The target was phosphoribosyl-ATP pyrophosphatase from Alkalilimnicola ehrlichii.

Target sequence: MSEQRDILKALAEVLEERRQADPATSYVAKLHHKGLDAILKKVGEEATEAVVAAKGGDRSQVIYETADLWFHSLIMLSACDAGPDDVLAELERRFGLSGIDEKAARNGQ

Starting nanobody, numbered sequentially along the chain: QVQLVESGGGLVQAGDSLRLSCAASGRTSSLPWMGWFRQAPGKERERVASIFFDDGDTDYADSVKGRFTISRDNAKRTLYLQMNTLKPEDTAVYYCAAEGRFVLLYWGQGTQVTVSS

The two are predicted to dock like this:
């Protein structure tokens, strides 16, 4: 539903705000303070946890670990001056939906 | 969910030491950090000390550096604050805090520390 897609945007906005928070009491601020290598290490670790969860066959654990991977991926995107909308736009380009949507919007249909 | 319960507060004299404990229960395995905050009457809540669990980094408010030590017993899921050389200015309600999944903060109920001159 559209509300669930809005969650990624809302989370990305909170994560961007938290870059300015006190690194002593914000995990997100701490990661940005440590720098890109610390963020990338977390992305790799969470990717590994997602793989392990999928190998183990527990559906709820796969969802849980994938959410952690997405969370840290959003932090990585923020560190690179990008956001979830940039990734979604690239996925739409590959799927071909943006061209269809643009035609529909122009035609008023 | 995470539940935090403080203990160890009390009435002491200036110069004394006191050790606060915070028992964490529930889903505590992924907490990135825990810390202590305090609030004196009529003042805003302020950070006292924090510890990040991945690397053991600690941070202290300037007013308590050299006097207070934060630590954790990983096996028992307990956070400690050792408070040495207490001053009347340290009088406050002390709160344990943790950051949970994503940006969610958890707080304990607080424990009163009163330091008389």

All structures and effects on binding here were computed predictions, not measurements.

The first candidate, with phenylalanine in place of the nanobody's Trp33 and tyrosine in place of its Phe102, was dropped, predicted to bind worse. Trp33 in CDR1 had rested on the target's Thr25, and Phe102 in CDR3 on the target's Phe71. No reliable pose emerged to show which mutation was at fault.

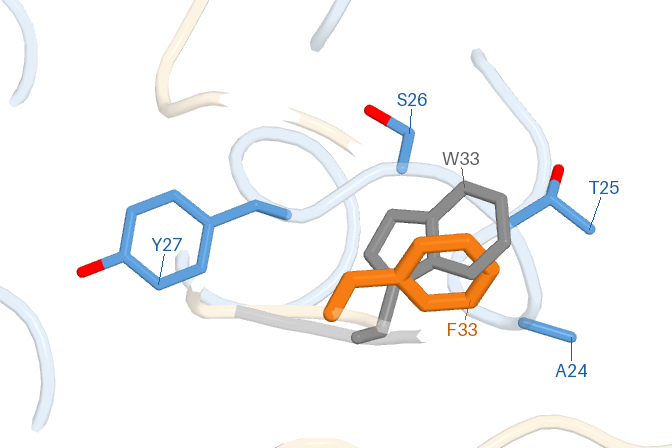
Phenylalanine in place of Trp33 near target residues Ala24 to Tyr27, with the old side chain gray, the new one orange and the target blue. These views use one predicted model apiece and draw its polar contacts as dashes; some don't hold up in repeat predictions, and the text doesn't count them.

With arginine in place of Glu99, the binder was expected to bind far less tightly. This CDR3 glutamate had formed a salt bridge with the target's Arg18 and a hydrogen bond to the backbone of its Tyr27. The new pose was uncertain, but reversing the charge probably turned attraction to Arg18 into repulsion.

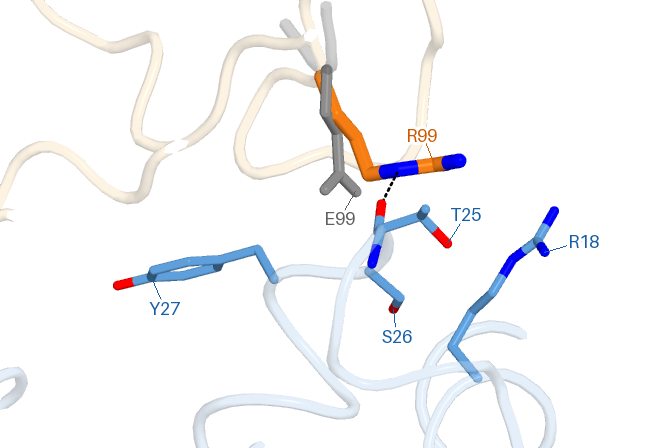
Arginine in place of Glu99, beside the target's Arg18 and Tyr27.

Phenylalanine in place of Trp33, isoleucine in place of Phe52, serine in place of Asp57 and asparagine in place of Asp59 were computed together against the parent sequence; the outcome was strongly negative for binding. In CDR2, Phe52 had covered the target's Pro23, Ala24, Tyr27 and Lys30, Asp57 had paired with Lys30, and Asp59 had touched Ala24. Losing aromatic surface and charge together may have been too much, though the model settled on no pose.

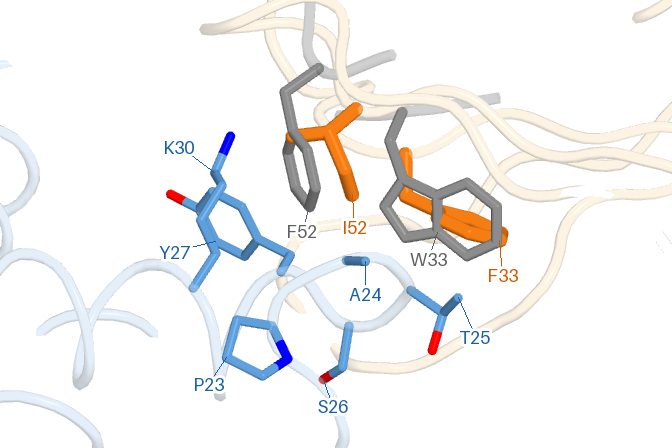
Isoleucine in place of Phe52 and phenylalanine in place of Trp33, along target residues Pro23 to Tyr27 and Lys30.

Next came serine in place of Pro32, predicted to enhance binding greatly. Like the proline, this CDR1 serine lay against the target's Tyr27. The gains appeared elsewhere: Trp33 formed a hydrogen bond to the target's Thr25 backbone, and Val103 reached the target's Phe71. Removing the rigid proline ring perhaps let the loop settle more closely. This became the parent sequence.

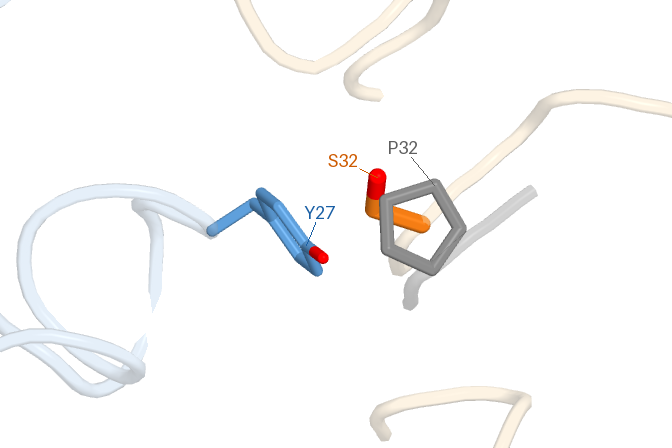
Serine in place of Pro32, next to the target's Tyr27.

The candidate with glutamate in place of Asp54 and isoleucine in place of Val103 was a keeper, predicted to bind better. In CDR2, Asp54 had only grazed the target's Lys30, while Glu54 sat near a like charge, the target's Glu45. In CDR3, Ile103 retained valine's backbone hydrogen bond to the target's Arg18 and its packing on Phe71, but not its contact with Val14. These contacts did not explain the gain. Both mutations entered the parent sequence.

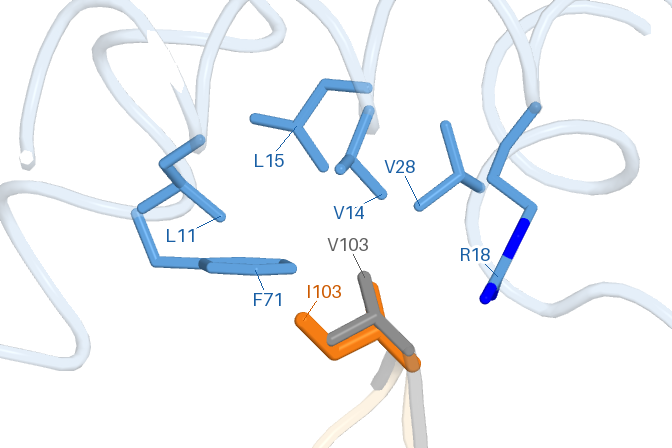
Isoleucine in place of Val103, among the target's Val14, Leu15, Arg18 and Phe71.

With tyrosine in place of Glu54 and threonine in place of Glu99, binding was expected to be much weaker, and no dependable pose was found. Removing Glu54 would have ended its close approach to the target's Glu45, but a short, neutral threonine could not reproduce Glu99's salt bridge with the target's Arg18. That seemed the likelier cost, although the mutations were not separated.

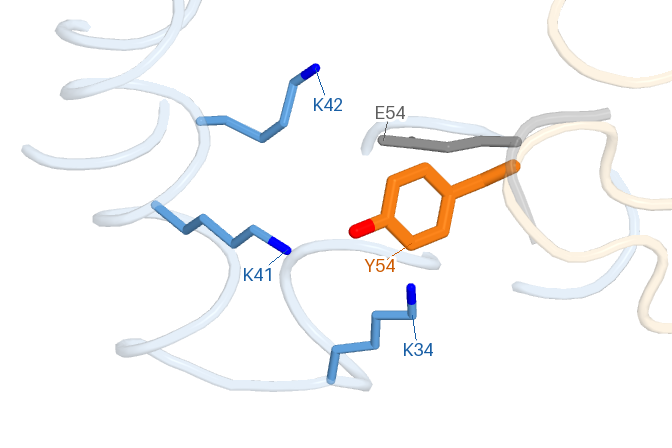
Tyrosine in place of Glu54, laid onto the parent's pose near the target's Lys34, Lys41 and Lys42.

Tyrosine in place of Phe102, computed alone against the parent sequence, came out about flat for binding. The ring stayed among the target's Tyr27, Phe71 and His72, and the tyrosine added a hydrogen bond to the target's Asp68. The cost of stripping water from those polar groups may have offset the new bond. The parent sequence kept phenylalanine.

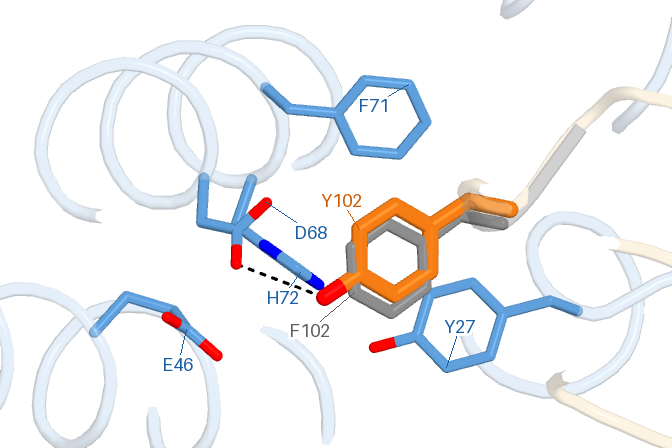
Tyrosine in place of Phe102, with the target's Tyr27, Asp68, Phe71 and His72.

Leucine in place of both Trp33 and Phe102 drew a prediction of sharply reduced binding. Leu33 touched the target's Thr25 and Ser26 but had no ring NH to donate to the Thr25 backbone. Leu102 merely brushed the target's Phe71, leaving Tyr27 and His72. The binder's Phe52 also slipped off Ala24 and Ser26, and its Asp55 lost a salt bridge to Lys30. New contacts, including a salt bridge from Glu54 to the target's Lys41, evidently did not compensate.

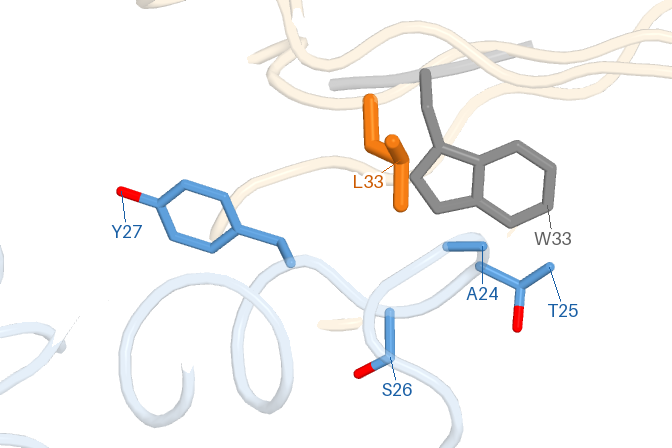
Leucine in place of Trp33, beside target residues Ala24 to Tyr27.

The candidate with leucine in place of Glu99 was dropped, modelled as binding far worse and lacking a trustworthy pose. Leucine was similar in size but could neither pair with the target's Arg18 nor hydrogen-bond to its Tyr27 backbone. Avoiding a positive charge here was apparently not enough.

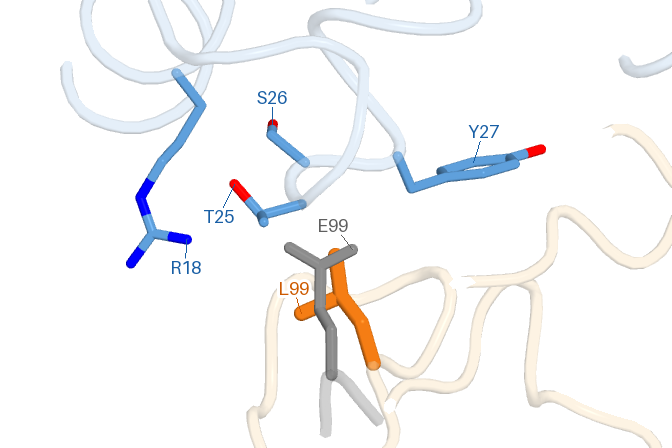
Leucine in place of Glu99, near the target's Arg18 and Tyr27.

With threonine in place of Ser30, the binder was expected to bind about as tightly. This CDR1 serine had made no lasting contact, and the slightly larger threonine only skimmed the target's Tyr64, presumably too lightly to matter. It was not carried forward.

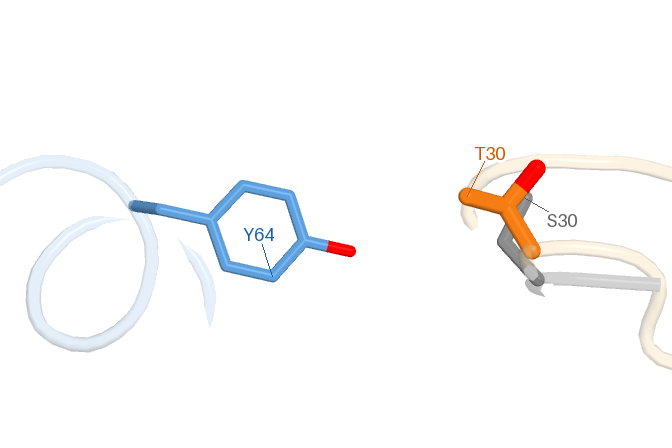
Threonine in place of Ser30, near the target's Tyr64.

Tyrosine in place of Glu99 was computed against the parent sequence; the outcome was strongly negative for binding, with the pose unresolved. Tyrosine could form hydrogen bonds, but it was bulky and uncharged. Like the other replacements here, it suggested that the site by the target's Arg18 needed the carboxylate.

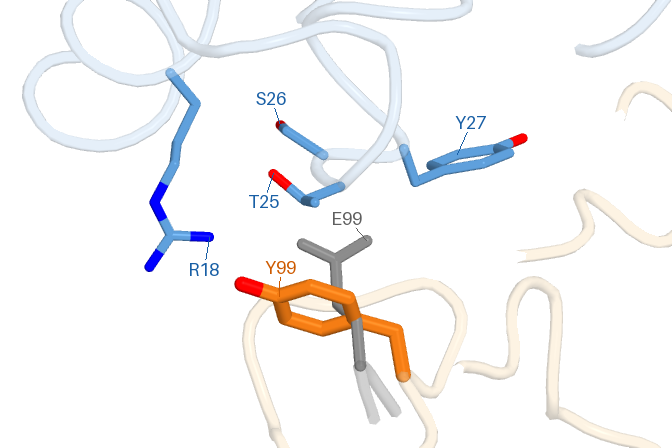
Tyrosine in place of Glu99, with the target's Arg18 and Thr25 to Tyr27.

Asparagine in place of Ser32, leucine in place of Phe53, glutamate in place of Asp57 and isoleucine in place of Thr58 were together predicted to reduce binding. Asn32 still met the target's Tyr27, Glu57 still paired with its Lys30, and positions 53 and 58 in CDR2 made no stable contact before or after. The binder's Phe52 lost touch with the target's Ser26, hinting at a small loop shift that could not be traced to one mutation.

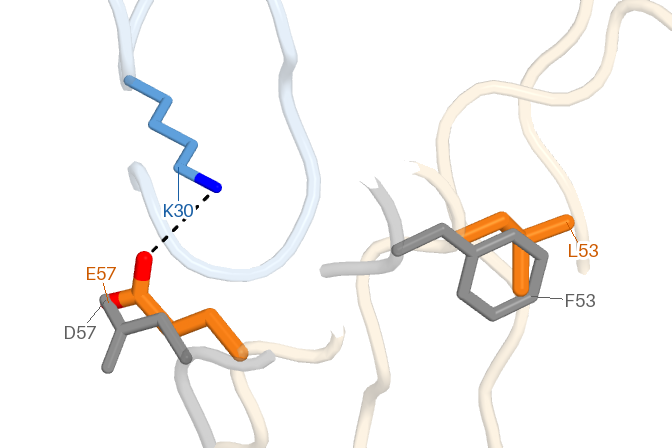
Glutamate in place of Asp57 and leucine in place of Phe53, with the target's Lys30.

A CDR3 candidate with alanine in place of Gly100, aspartate in place of Arg101, tyrosine in place of Phe102 and isoleucine in place of Leu105 was a keeper, predicted to bind better. Tyr102 again hydrogen-bonded to the target's Asp68. Asp101 lightly touched the target's Tyr64, whereas Arg101 had held no stable contact in the parent, and positions 100 and 105 remained without partners. Since tyrosine alone had been neutral, the gain probably involved the other mutations, perhaps through loop shape or charge. All four joined the parent sequence.

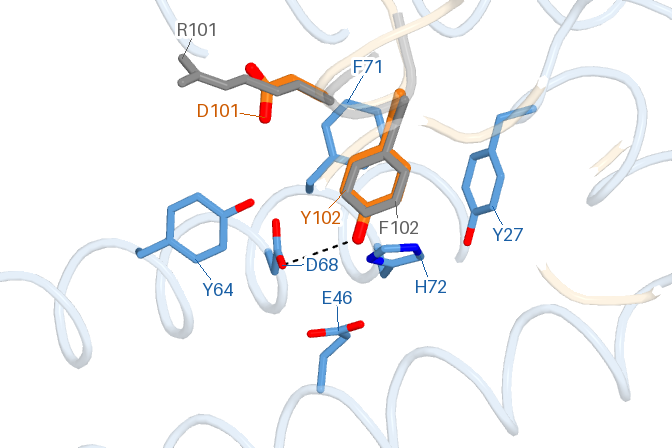
Tyrosine in place of Phe102 and aspartate in place of Arg101, near the target's Tyr64, Asp68, Phe71 and His72.

With leucine in place of Ser32, glutamine in place of Trp33, tyrosine in place of Asp59 and glutamine in place of Ile103, the binder was expected to bind far less tightly. These positions had met the target's Tyr27, Thr25, Ala24 and Phe71, respectively. A polar glutamine was plausibly a poor match for the greasy patch around Phe71, but without a credible pose the cause stayed open.

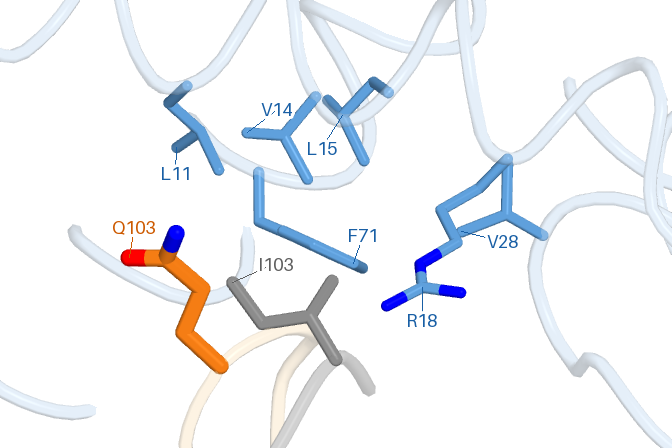
Glutamine in place of Ile103, among the target's Leu11, Val14, Leu15, Arg18, Val28 and Phe71.

Threonine in place of Trp33 and tryptophan in place of Phe52, computed against the parent sequence, were strongly negative for binding. Thr33 still touched the target's Thr25 but lost the hydrogen bond to its backbone. The larger Trp52 held the target's Ser26, Tyr27 and Lys30 while giving up Ala24. Either change could have loosened the grip on this target loop.

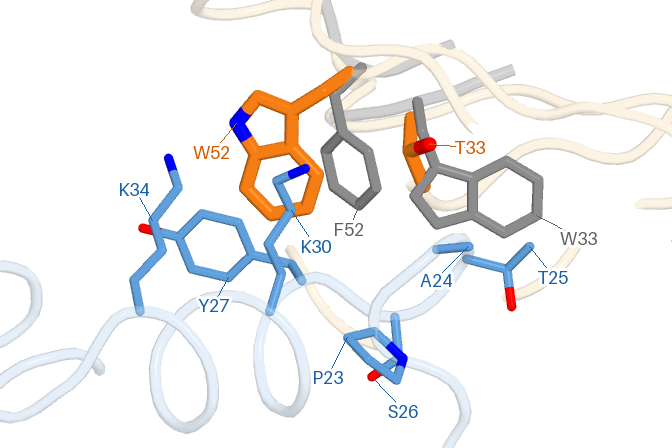
Tryptophan in place of Phe52 and threonine in place of Trp33, along target residues Pro23 to Tyr27 and Lys30.

Aspartate in place of Ser29 was predicted to do essentially nothing to binding. Neither side chain at this CDR1 position engaged the target, so the added charge seemingly had no partner. The parent sequence stood.

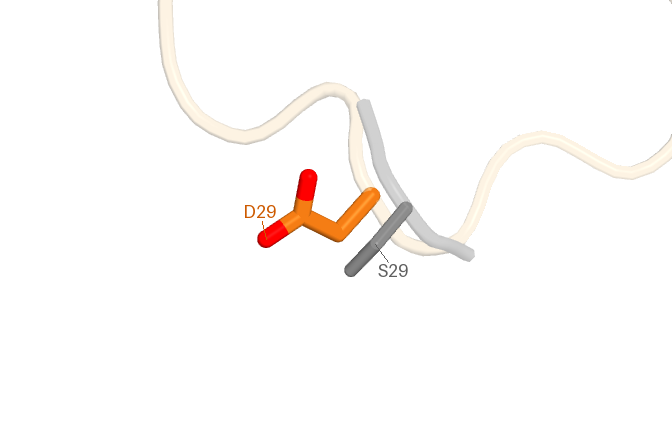
Aspartate in place of Ser29, with no target residue close enough to draw.

The candidate with aspartate in place of Ser29 and isoleucine in place of Leu31 showed no real predicted gain or loss. Both CDR1 positions lacked stable target contacts before and after, which likely explained the indifference. Neither mutation was kept.

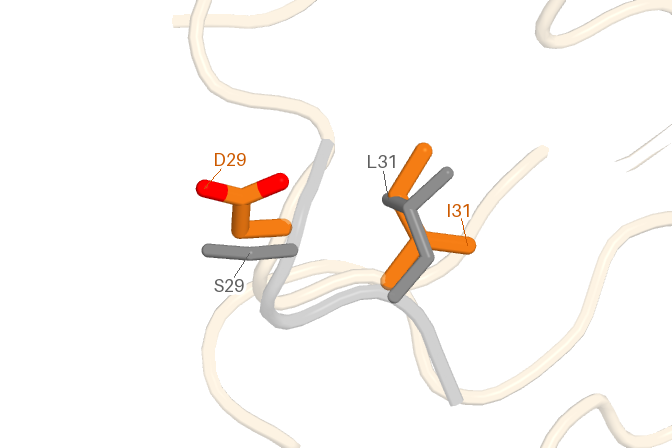
Aspartate in place of Ser29 and isoleucine in place of Leu31, with no target residue in drawing range.

The best design overall carried Ser32, Glu54, Ala100, Asp101, Tyr102, Ile103 and Ile105. It was predicted to bind far better than the start, with a confidently modelled interface.

Final sequence: QVQLVESGGGLVQAGDSLRLSCAASGRTSSLSWMGWFRQAPGKERERVASIFFEDGDTDYADSVKGRFTISRDNAKRTLYLQMNTLKPEDTAVYYCAAEADYILIYWGQGTQVTVSS

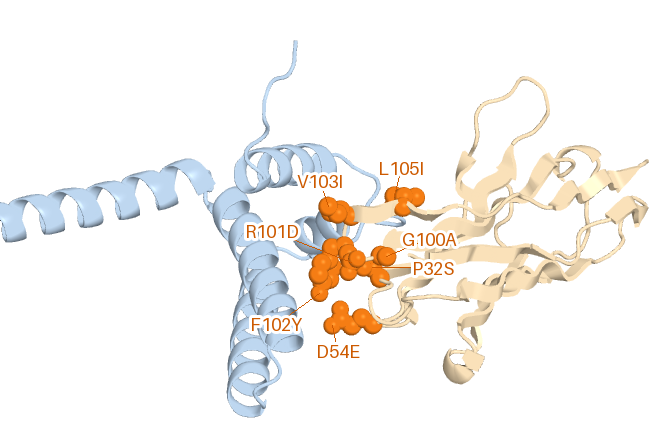
The whole final complex, with the target pale blue, the binder pale orange and side chains that differ from the start as orange spheres.

The predictions favored a binder that gripped the target's loop from Asp22 to Ser26 and the adjoining Tyr27. Serine suited binder position 32 better than proline, while Trp33 and Phe52 supplied aromatic surface, supported by Phe37 and Arg47 in the framework and Ser50 in CDR2. Acidic side chains met the target's basic ones: Glu99 with Arg18 above all, Asp55 with Lys30 and Lys34, Asp57 with Lys30, and Glu54 with Lys42. Near the target's Phe71, the predictions favored phenylalanine or tyrosine at binder position 102 and a branched hydrophobic residue at 103. They argued most clearly against replacing Glu99, and also against shrinking Trp33 or altering Phe52, although those two were only changed alongside other mutations. The mutations tried at binder positions 29 to 31 offered no predicted benefit.